The target was a DUF479 domain-containing protein from a Bacteroidota bacterium.

Target sequence: MNFLAHLYLSCEEEELMIGNFIADSVKGRAFLNFSAGIRRGILLHRAIDHFTDQHSVTRTSVSRLRPAYGKYSGVIIDIFYDHFLAAGWSRFSEQPLADFSSSVQAVLVRYRPIMPLRSQQFLEYMIRKNIPMPYATLQGIEEVLYGMSRRAKFENRMYAAVKELNAHYRDFGLEFELFFPELCRFAEQKKSELAKQ

Starting antibody Fv, numbered sequentially along each chain: VH: QVQLVQSGAEVKKPGASVKVSCKASGFTGRFDEIHWVRQAPGQRLEWMGWIWLRSSFPIYDAKFQGRVTITRDTSASTAYMELSSLRSEDTAVYYCARNGVTPNGLDVWGQGTLVTVSS VL: DIVMTQSPDSLAVSLGERATINCKSSQSLYSSAYGKNILAWYQQKPGQPPKLLIYWASNRASGVPDRFSGSGSGTDFTLTISSLQAEDVAVYYCKQSSSYVTFGGGTKVEIK

A model of the two together, with the target as the first chain:
Amino acid sequence: MNFLAHLYLSCEEEELMIGNFIADSVKGRAFLNFSAGIRRGILLHRAIDHFTDQHSVTRTSVSRLRPAYGKYSGVIIDIFYDHFLAAGWSRFSEQPLADFSSSVQAVLVRYRPIMPLRSQQFLEYMIRKNIPMPYATLQGIEEVLYGMSRRAKFENRMYAAVKELNAHYRDFGLEFELFFPELCRFAEQKKSELAKQ
Amino acid sequence: QVQLVQSGAEVKKPGASVKVSCKASGFTGRFDEIHWVRQAPGQRLEWMGWIWLRSSFPIYDAKFQGRVTITRDTSASTAYMELSSLRSEDTAVYYCARNGVTPNGLDVWGQGTLVTVSS
Amino acid sequence: DIVMTQSPDSLAVSLGERATINCKSSQSLYSSAYGKNILAWYQQKPGQPPKLLIYWASNRASGVPDRFSGSGSGTDFTLTISSLQAEDVAVYYCKQSSSYVTFGGGTKVEIK
């Protein structure tokens, strides 16, 4: 999953959210250098990504993109699924998406001094682009994919992927609806397991 | 204690609608699921759909799509199932059930609500 | 849609003997995300709601006697009652929740 889903699943505890947010910048066993709450967030992030990668429904979504987008197909599907979460946000939260975004940003800014440099840089990008608000529209998804395409190390066509989202919108939407509740249940179980150390 | 208590039996005429309530006690989970399952006399269990108790995300079985509406009132800790355009074949006991911490376990069941559809 | 087929439809077994109920799905119920088969077994006695016996194909739910065991993987699953008791007279249902939710047709277990 991409940033919106990860934040949505970890927002109940500040340090869990921070650990989830920085997890991509913390490799291997380096997570041991952080507080217990942040460690749990890092481990939760990794578990969510593993569950998502192993799920048959997400694999179906990814396989639809594989011919045109190769190794970028997974990250593109993560963005597409965050689109359905953002676009249908009122179905998943009573708090408006804008209010959720603001509350998350406030927590992340407060913890900025303890973050890895890459995470601090991403936080500045997120604030500048008002992530996750763009995820709610096809235009916003196109802009996000364009930004990712420019930042990627290798040549890619991720900016063009919004055409696939539009062409297969109902298929991707159904796949998200089948997958996301299972992810939510898995995440709750994983949070409970991690709390029982 | 986790507990599900359903509304009482109903007698309806064909073409009417019925709305069954399911009050949840002891539910504290963010993603607590309430499933609806019916059973006609002498027949198998038939899954109808589910909803999160704390949000507006319902999932329906294809057989009931268009006739069933599953809703919730989070402040009352109550889920509702409404079935429209009733037919005699809809005569059944309607159950609500919680999906527990396991991904495939309906571990707490309501007592059932008999709905009789007769002319 | 995943179709669930139970066999036999009814089964008569002497007290203390083994009862075996089979359940077959039209598609694999194995989830690599969970590392489990997403299959459950329920017991239903007359006039009562169903009771969860087994989840993830082989995990016994809390309070379920040791004589109940589940086995199988992929598309073929079995519920075994190792020594049938009088209180085990019921209808037994398998249920998949890998894709939406589907119950099997049930197996009525009776004392011979």

All structures and binding effects described here were computed, and none was measured.

The first variant combined VH I59->R, VH V101->L and VL Y34->R, and was predicted to impair binding severely. It could not be placed reliably on the target. VH I59 and V101 had been marginal to the interface, whereas VL Y34 had rested against target F51 and F186 and hydrogen-bonded to the backbone of E182. A charged arginine may have suited that aromatic surface poorly, although the replacements were not separated. The starting design remained the parent sequence.

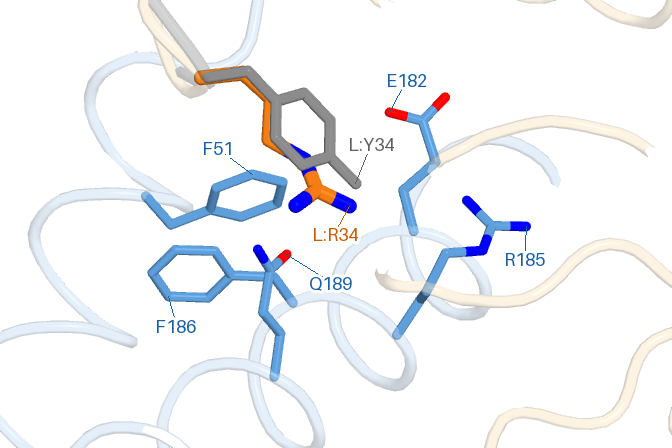
VL Y34->R overlaid on the earlier pose near target F51, E182 and F186, with the old side chain gray, the new one orange and target residues blue. Here and below, any dashes link polar atoms that lie close in one sampled model; the discussion ignores those that don't recur across predictions.

VH E33->D, VH S56->R and VL Y100->D together produced a large predicted loss and were discarded. The shorter VH D33 kept the salt bridge to target R185. However, VH R56 lacked the serine's backbone hydrogen bond to target R91, and VL D100 gave up the tyrosine's packing on target L178, a nonpolar surface that offers a carboxylate little. Despite new contacts elsewhere, VH R30 also lost its bonds to target Y8 and E12, which suggested a disturbance beyond the replaced positions.

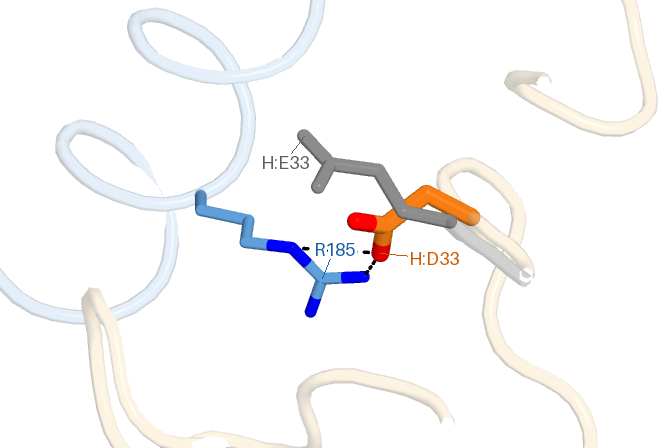
VH E33->D beside target R185, with the old binder superimposed on the new pose.

For VH F31->V, VL S32->G and VL Y34->W, the predicted effect was negative. VH F31 had spanned target Y8, L9, C184 and E188; the smaller valine no longer reached Y8 or L9, and neighboring VH R30 came away from Y8 and E12. VL G32 lost a hydrogen bond to the backbone of target Q54. VL W34 retained F51 and F186 and added packing on target E182 and R185, but this apparently did not compensate, and the parent sequence stood.

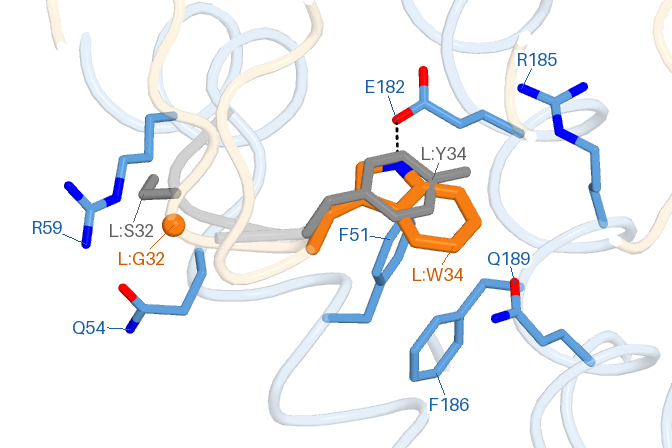
VL Y34->W and VL S32->G with target F51, Q54, E182, R185 and F186.

The combination of VH P58->K, VH T102->L and VL S32->A was predicted to improve binding. VH L102 lay against target Q189, where threonine had made no lasting contact. VH K58 only grazed target R91, but adjacent VH F57 gained a backbone hydrogen bond to that residue, perhaps because removing proline let the loop adjust. These additions seemed to outweigh the loss of the VL S32 hydrogen bond to target Q54 and of VL Y34 packing on F186. No replacement could be credited alone, and all three entered the new parent sequence.

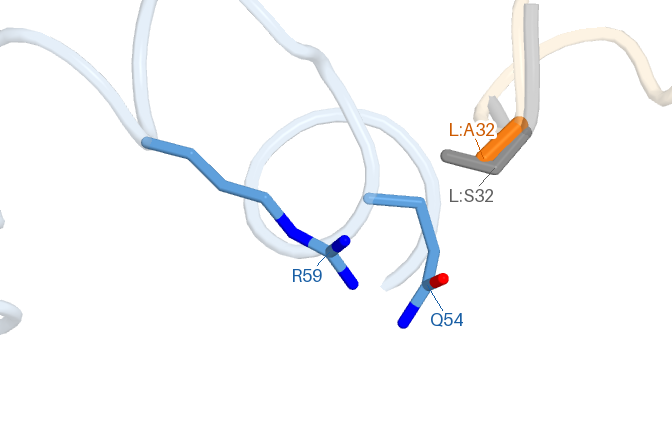
VL S32->A near target Q54 and R59.

Pairing VH F31->N with VH S55->N was predicted to destabilize the complex greatly. VH N31 hydrogen-bonded to target E188 but abandoned Y8 and L9, a small amide being a poor substitute for a broad nonpolar ring. VH N55 lay against target R91 without the serine's hydrogen bond to it or its packing on F92. The backbone bonds from VH S56 and F57 to R91 also disappeared, and the pair was not retained.

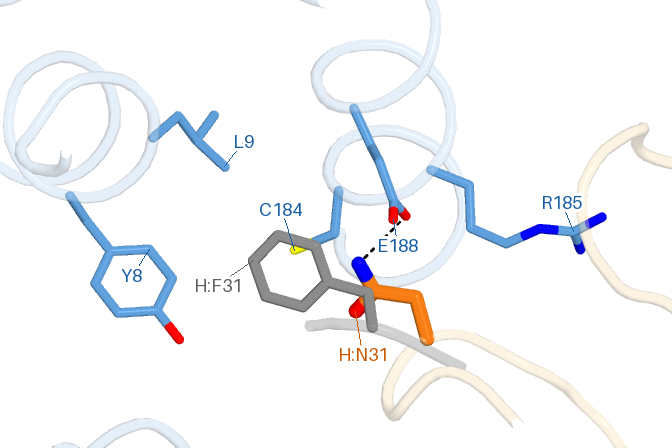
VH F31->N among target Y8, L9, C184, R185 and E188.

A large predicted loss followed VH W52->L, VH N99->Q and VL S99->Y, leaving the parent sequence unchanged. No dependable model of the complex emerged. VH N99 had only brushed target R185 and VL S99 had no persistent contact, but VH W52 had covered target F92, F180, P181 and C184. Leucine's smaller area on this hydrophobic patch was a plausible cause, though the other replacements may have contributed.

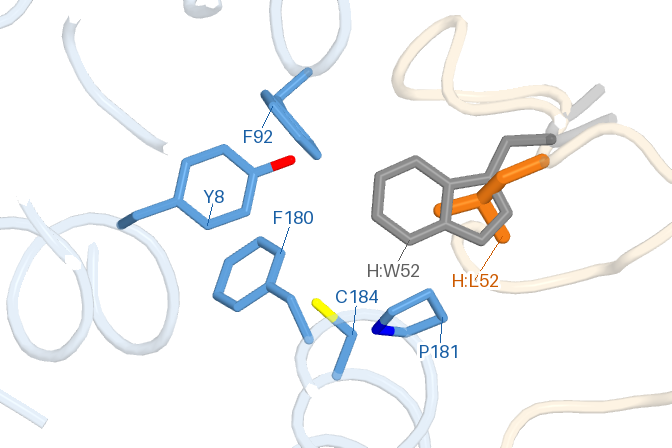
VH W52->L overlaid on the earlier pose, with target F92, F180, P181 and C184.

VH G100->A with VL S98->L left predicted binding essentially unchanged. VH position 100 stayed clear of the target, and VL L98, like the serine, scarcely reached target E182. Although VH V101 gained packing on target R185, the added nonpolar bulk itself found little to cover. Neither replacement was kept.

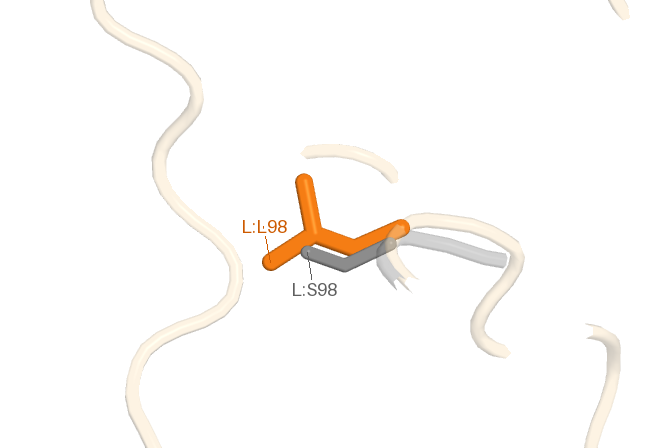
VL S98->L, with no target residue close enough to be drawn.

The predicted effect of VH G100->M and VL Y100->F was neutral, and the parent sequence was retained. The methionine made only glancing contact with target R185. VL F100 packed on target L178 as tyrosine had, suggesting that the ring supplied this contact and the hydroxyl was dispensable.

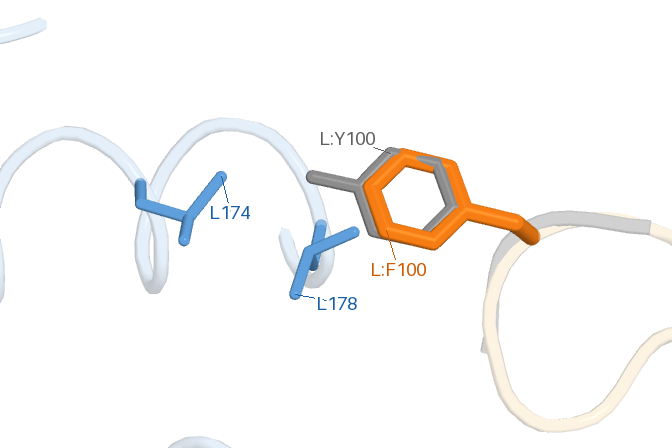
VL Y100->F beside target L174 and L178.

VH R30->W and VH S56->E were predicted to impair binding substantially, gave no trustworthy pose, and were dropped. VH R30 had formed a salt bridge with target E12 and a hydrogen bond to the Y8 backbone, despite lying near the positive K191. Tryptophan could not reproduce the charge pairing. VH S56 had hydrogen-bonded to the backbones of target S90 and R91, a close approach that may not have accommodated glutamate.

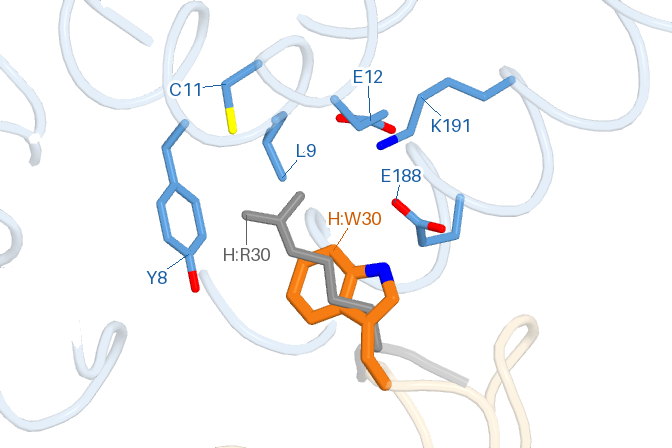
VH R30->W overlaid on the earlier pose near target Y8, E12 and K191.

The variant carrying VH I34->L, VH S55->V and VH S56->V showed a predicted loss and was set aside. VH position 34 had no stable target contact in either form. The valines packed on target F92 and R91, respectively, but the serines' hydrogen bonds to S90 and R91 were gone. Branched side chains may have hindered the close approach of the two backbones. VH R30 also lost its bond to target Y8, and VH F31 its contact with L9.

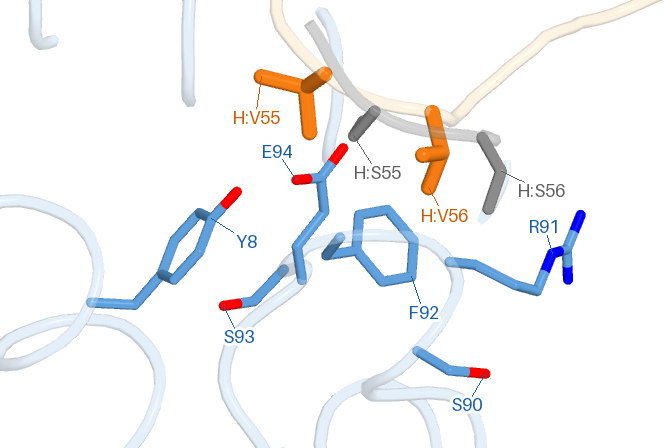
VH S55->V and VH S56->V against target S90, R91 and F92.

VH V101->S and VL A32->N made no appreciable difference to predicted binding. The serine largely surrendered valine's packing on target Q189, while the asparagine settled against target Q54, which alanine had hardly reached. The effects may have canceled, or both may have been minor. The parent sequence was kept.

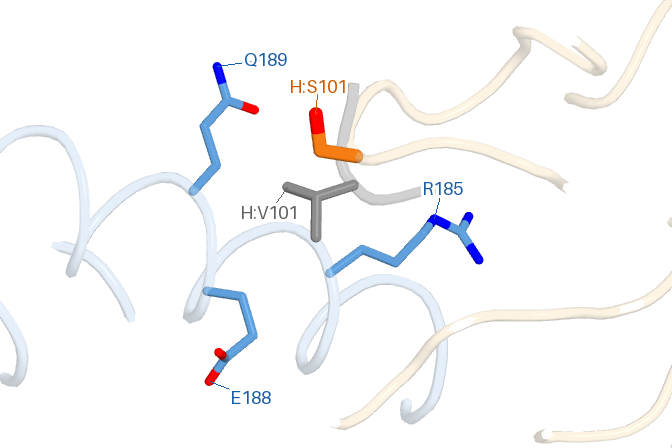
VH V101->S near target R185, E188 and Q189.

With VH R30->V, VH F31->Q and VH E33->H, the predicted effect was strongly negative, and the variant was not pursued. Its position on the target was too uncertain to assign contacts. The replacements removed the charges that had paired with target E12 and R185, along with the ring that had covered Y8, L9, C184 and E188. Any or all of these could have accounted for the result.

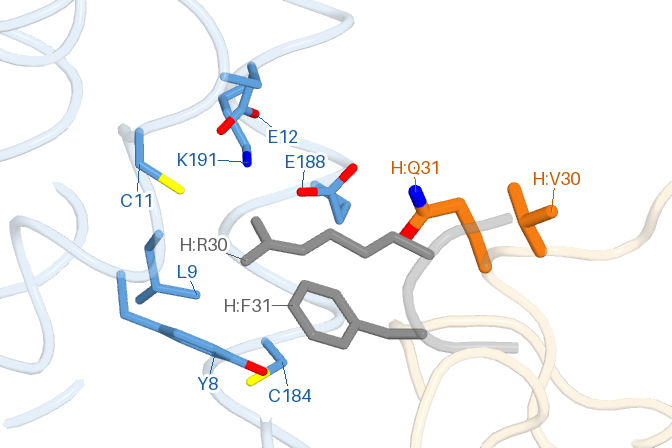
VH F31->Q and VH R30->V overlaid on the earlier pose near target Y8, L9, E12 and E188.

VH S55->A together with VH N99->L was predicted to stabilize the complex. Alanine kept the packing on target F92 without serine's hydrogen bond to the R91 backbone, so that bond appeared expendable. VH L99 packed on target R185, which asparagine had only skimmed. Arginine carries a long aliphatic stem beneath its charge and can therefore offer leucine a suitable surface. The individual contributions were unresolved, and both replacements passed into the parent sequence.

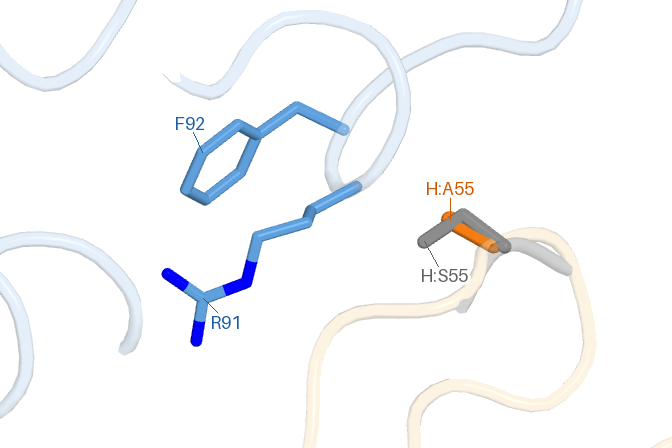
VH S55->A beside target R91 and F92.

Introducing VH F31->N, VH A55->G and VL Y34->F gave a predicted loss. VH N31 hydrogen-bonded to target Y8 and still touched C184, but no longer packed on L9 or E188, while VH R30 lost its salt bridge to E12. Without a methyl group, VH G55 ceased to pack on target F92. VL F34 extended its packing from target F51 to E182 and F186, which seemingly did not offset these losses, and the variant was not adopted.

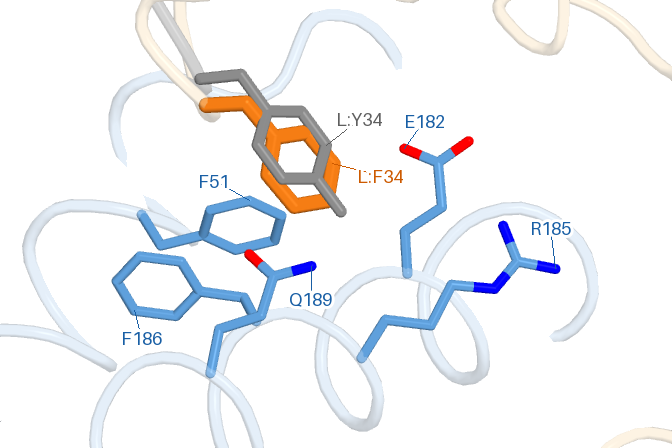
VL Y34->F with target F51, E182 and F186.

The best design thus carried VH S55->A, P58->K, N99->L and T102->L, with VL S32->A. It was predicted to bind far better than the starting antibody, through a confidently modeled interface. That model also showed a salt bridge between framework VH R72 and target E94, although it did not retain the VH L102 contact with Q189.

Best sequence: VH: QVQLVQSGAEVKKPGASVKVSCKASGFTGRFDEIHWVRQAPGQRLEWMGWIWLRASFKIYDAKFQGRVTITRDTSASTAYMELSSLRSEDTAVYYCARLGVLPNGLDVWGQGTLVTVSS VL: DIVMTQSPDSLAVSLGERATINCKSSQSLYSAAYGKNILAWYQQKPGQPPKLLIYWASNRASGVPDRFSGSGSGTDFTLTISSLQAEDVAVYYCKQSSSYVTFGGGTKVEIK

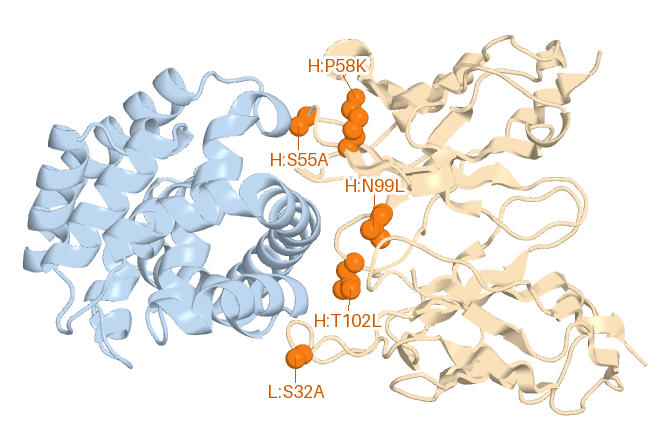
The whole final complex, with the target pale blue, the binder pale orange and side chains differing from the start as orange spheres.

Overall, the predictions favored broad aromatic side chains on the target's nonpolar surfaces: VH F31 over Y8, L9 and C184; VH W52 over F92, F180 and P181, flanked by VH W50 and F57; and rings at VL 34 and VL 100 against F51 and L178. They also favored arginine at VH 30 opposite target E12, an acidic VH 33 and a nonpolar VH 99 beside R185, and small residues at VH 55 and 56. There, alanine covered target F92, while serine and adjacent VH F57 paired with the R91 backbone.

Because replacements were always combined, these preferences remained inferences. The changes to avoid were those that accompanied predicted losses: removing the rings at VH 31 or 52, removing the charge at VH 30, enlarging VH 55 or 56, reducing VH 55 to glycine, and placing charges at VL 34 or 100. Extra bulk at VH 100 or VL 98, which scarcely reached the target, brought no predicted gain.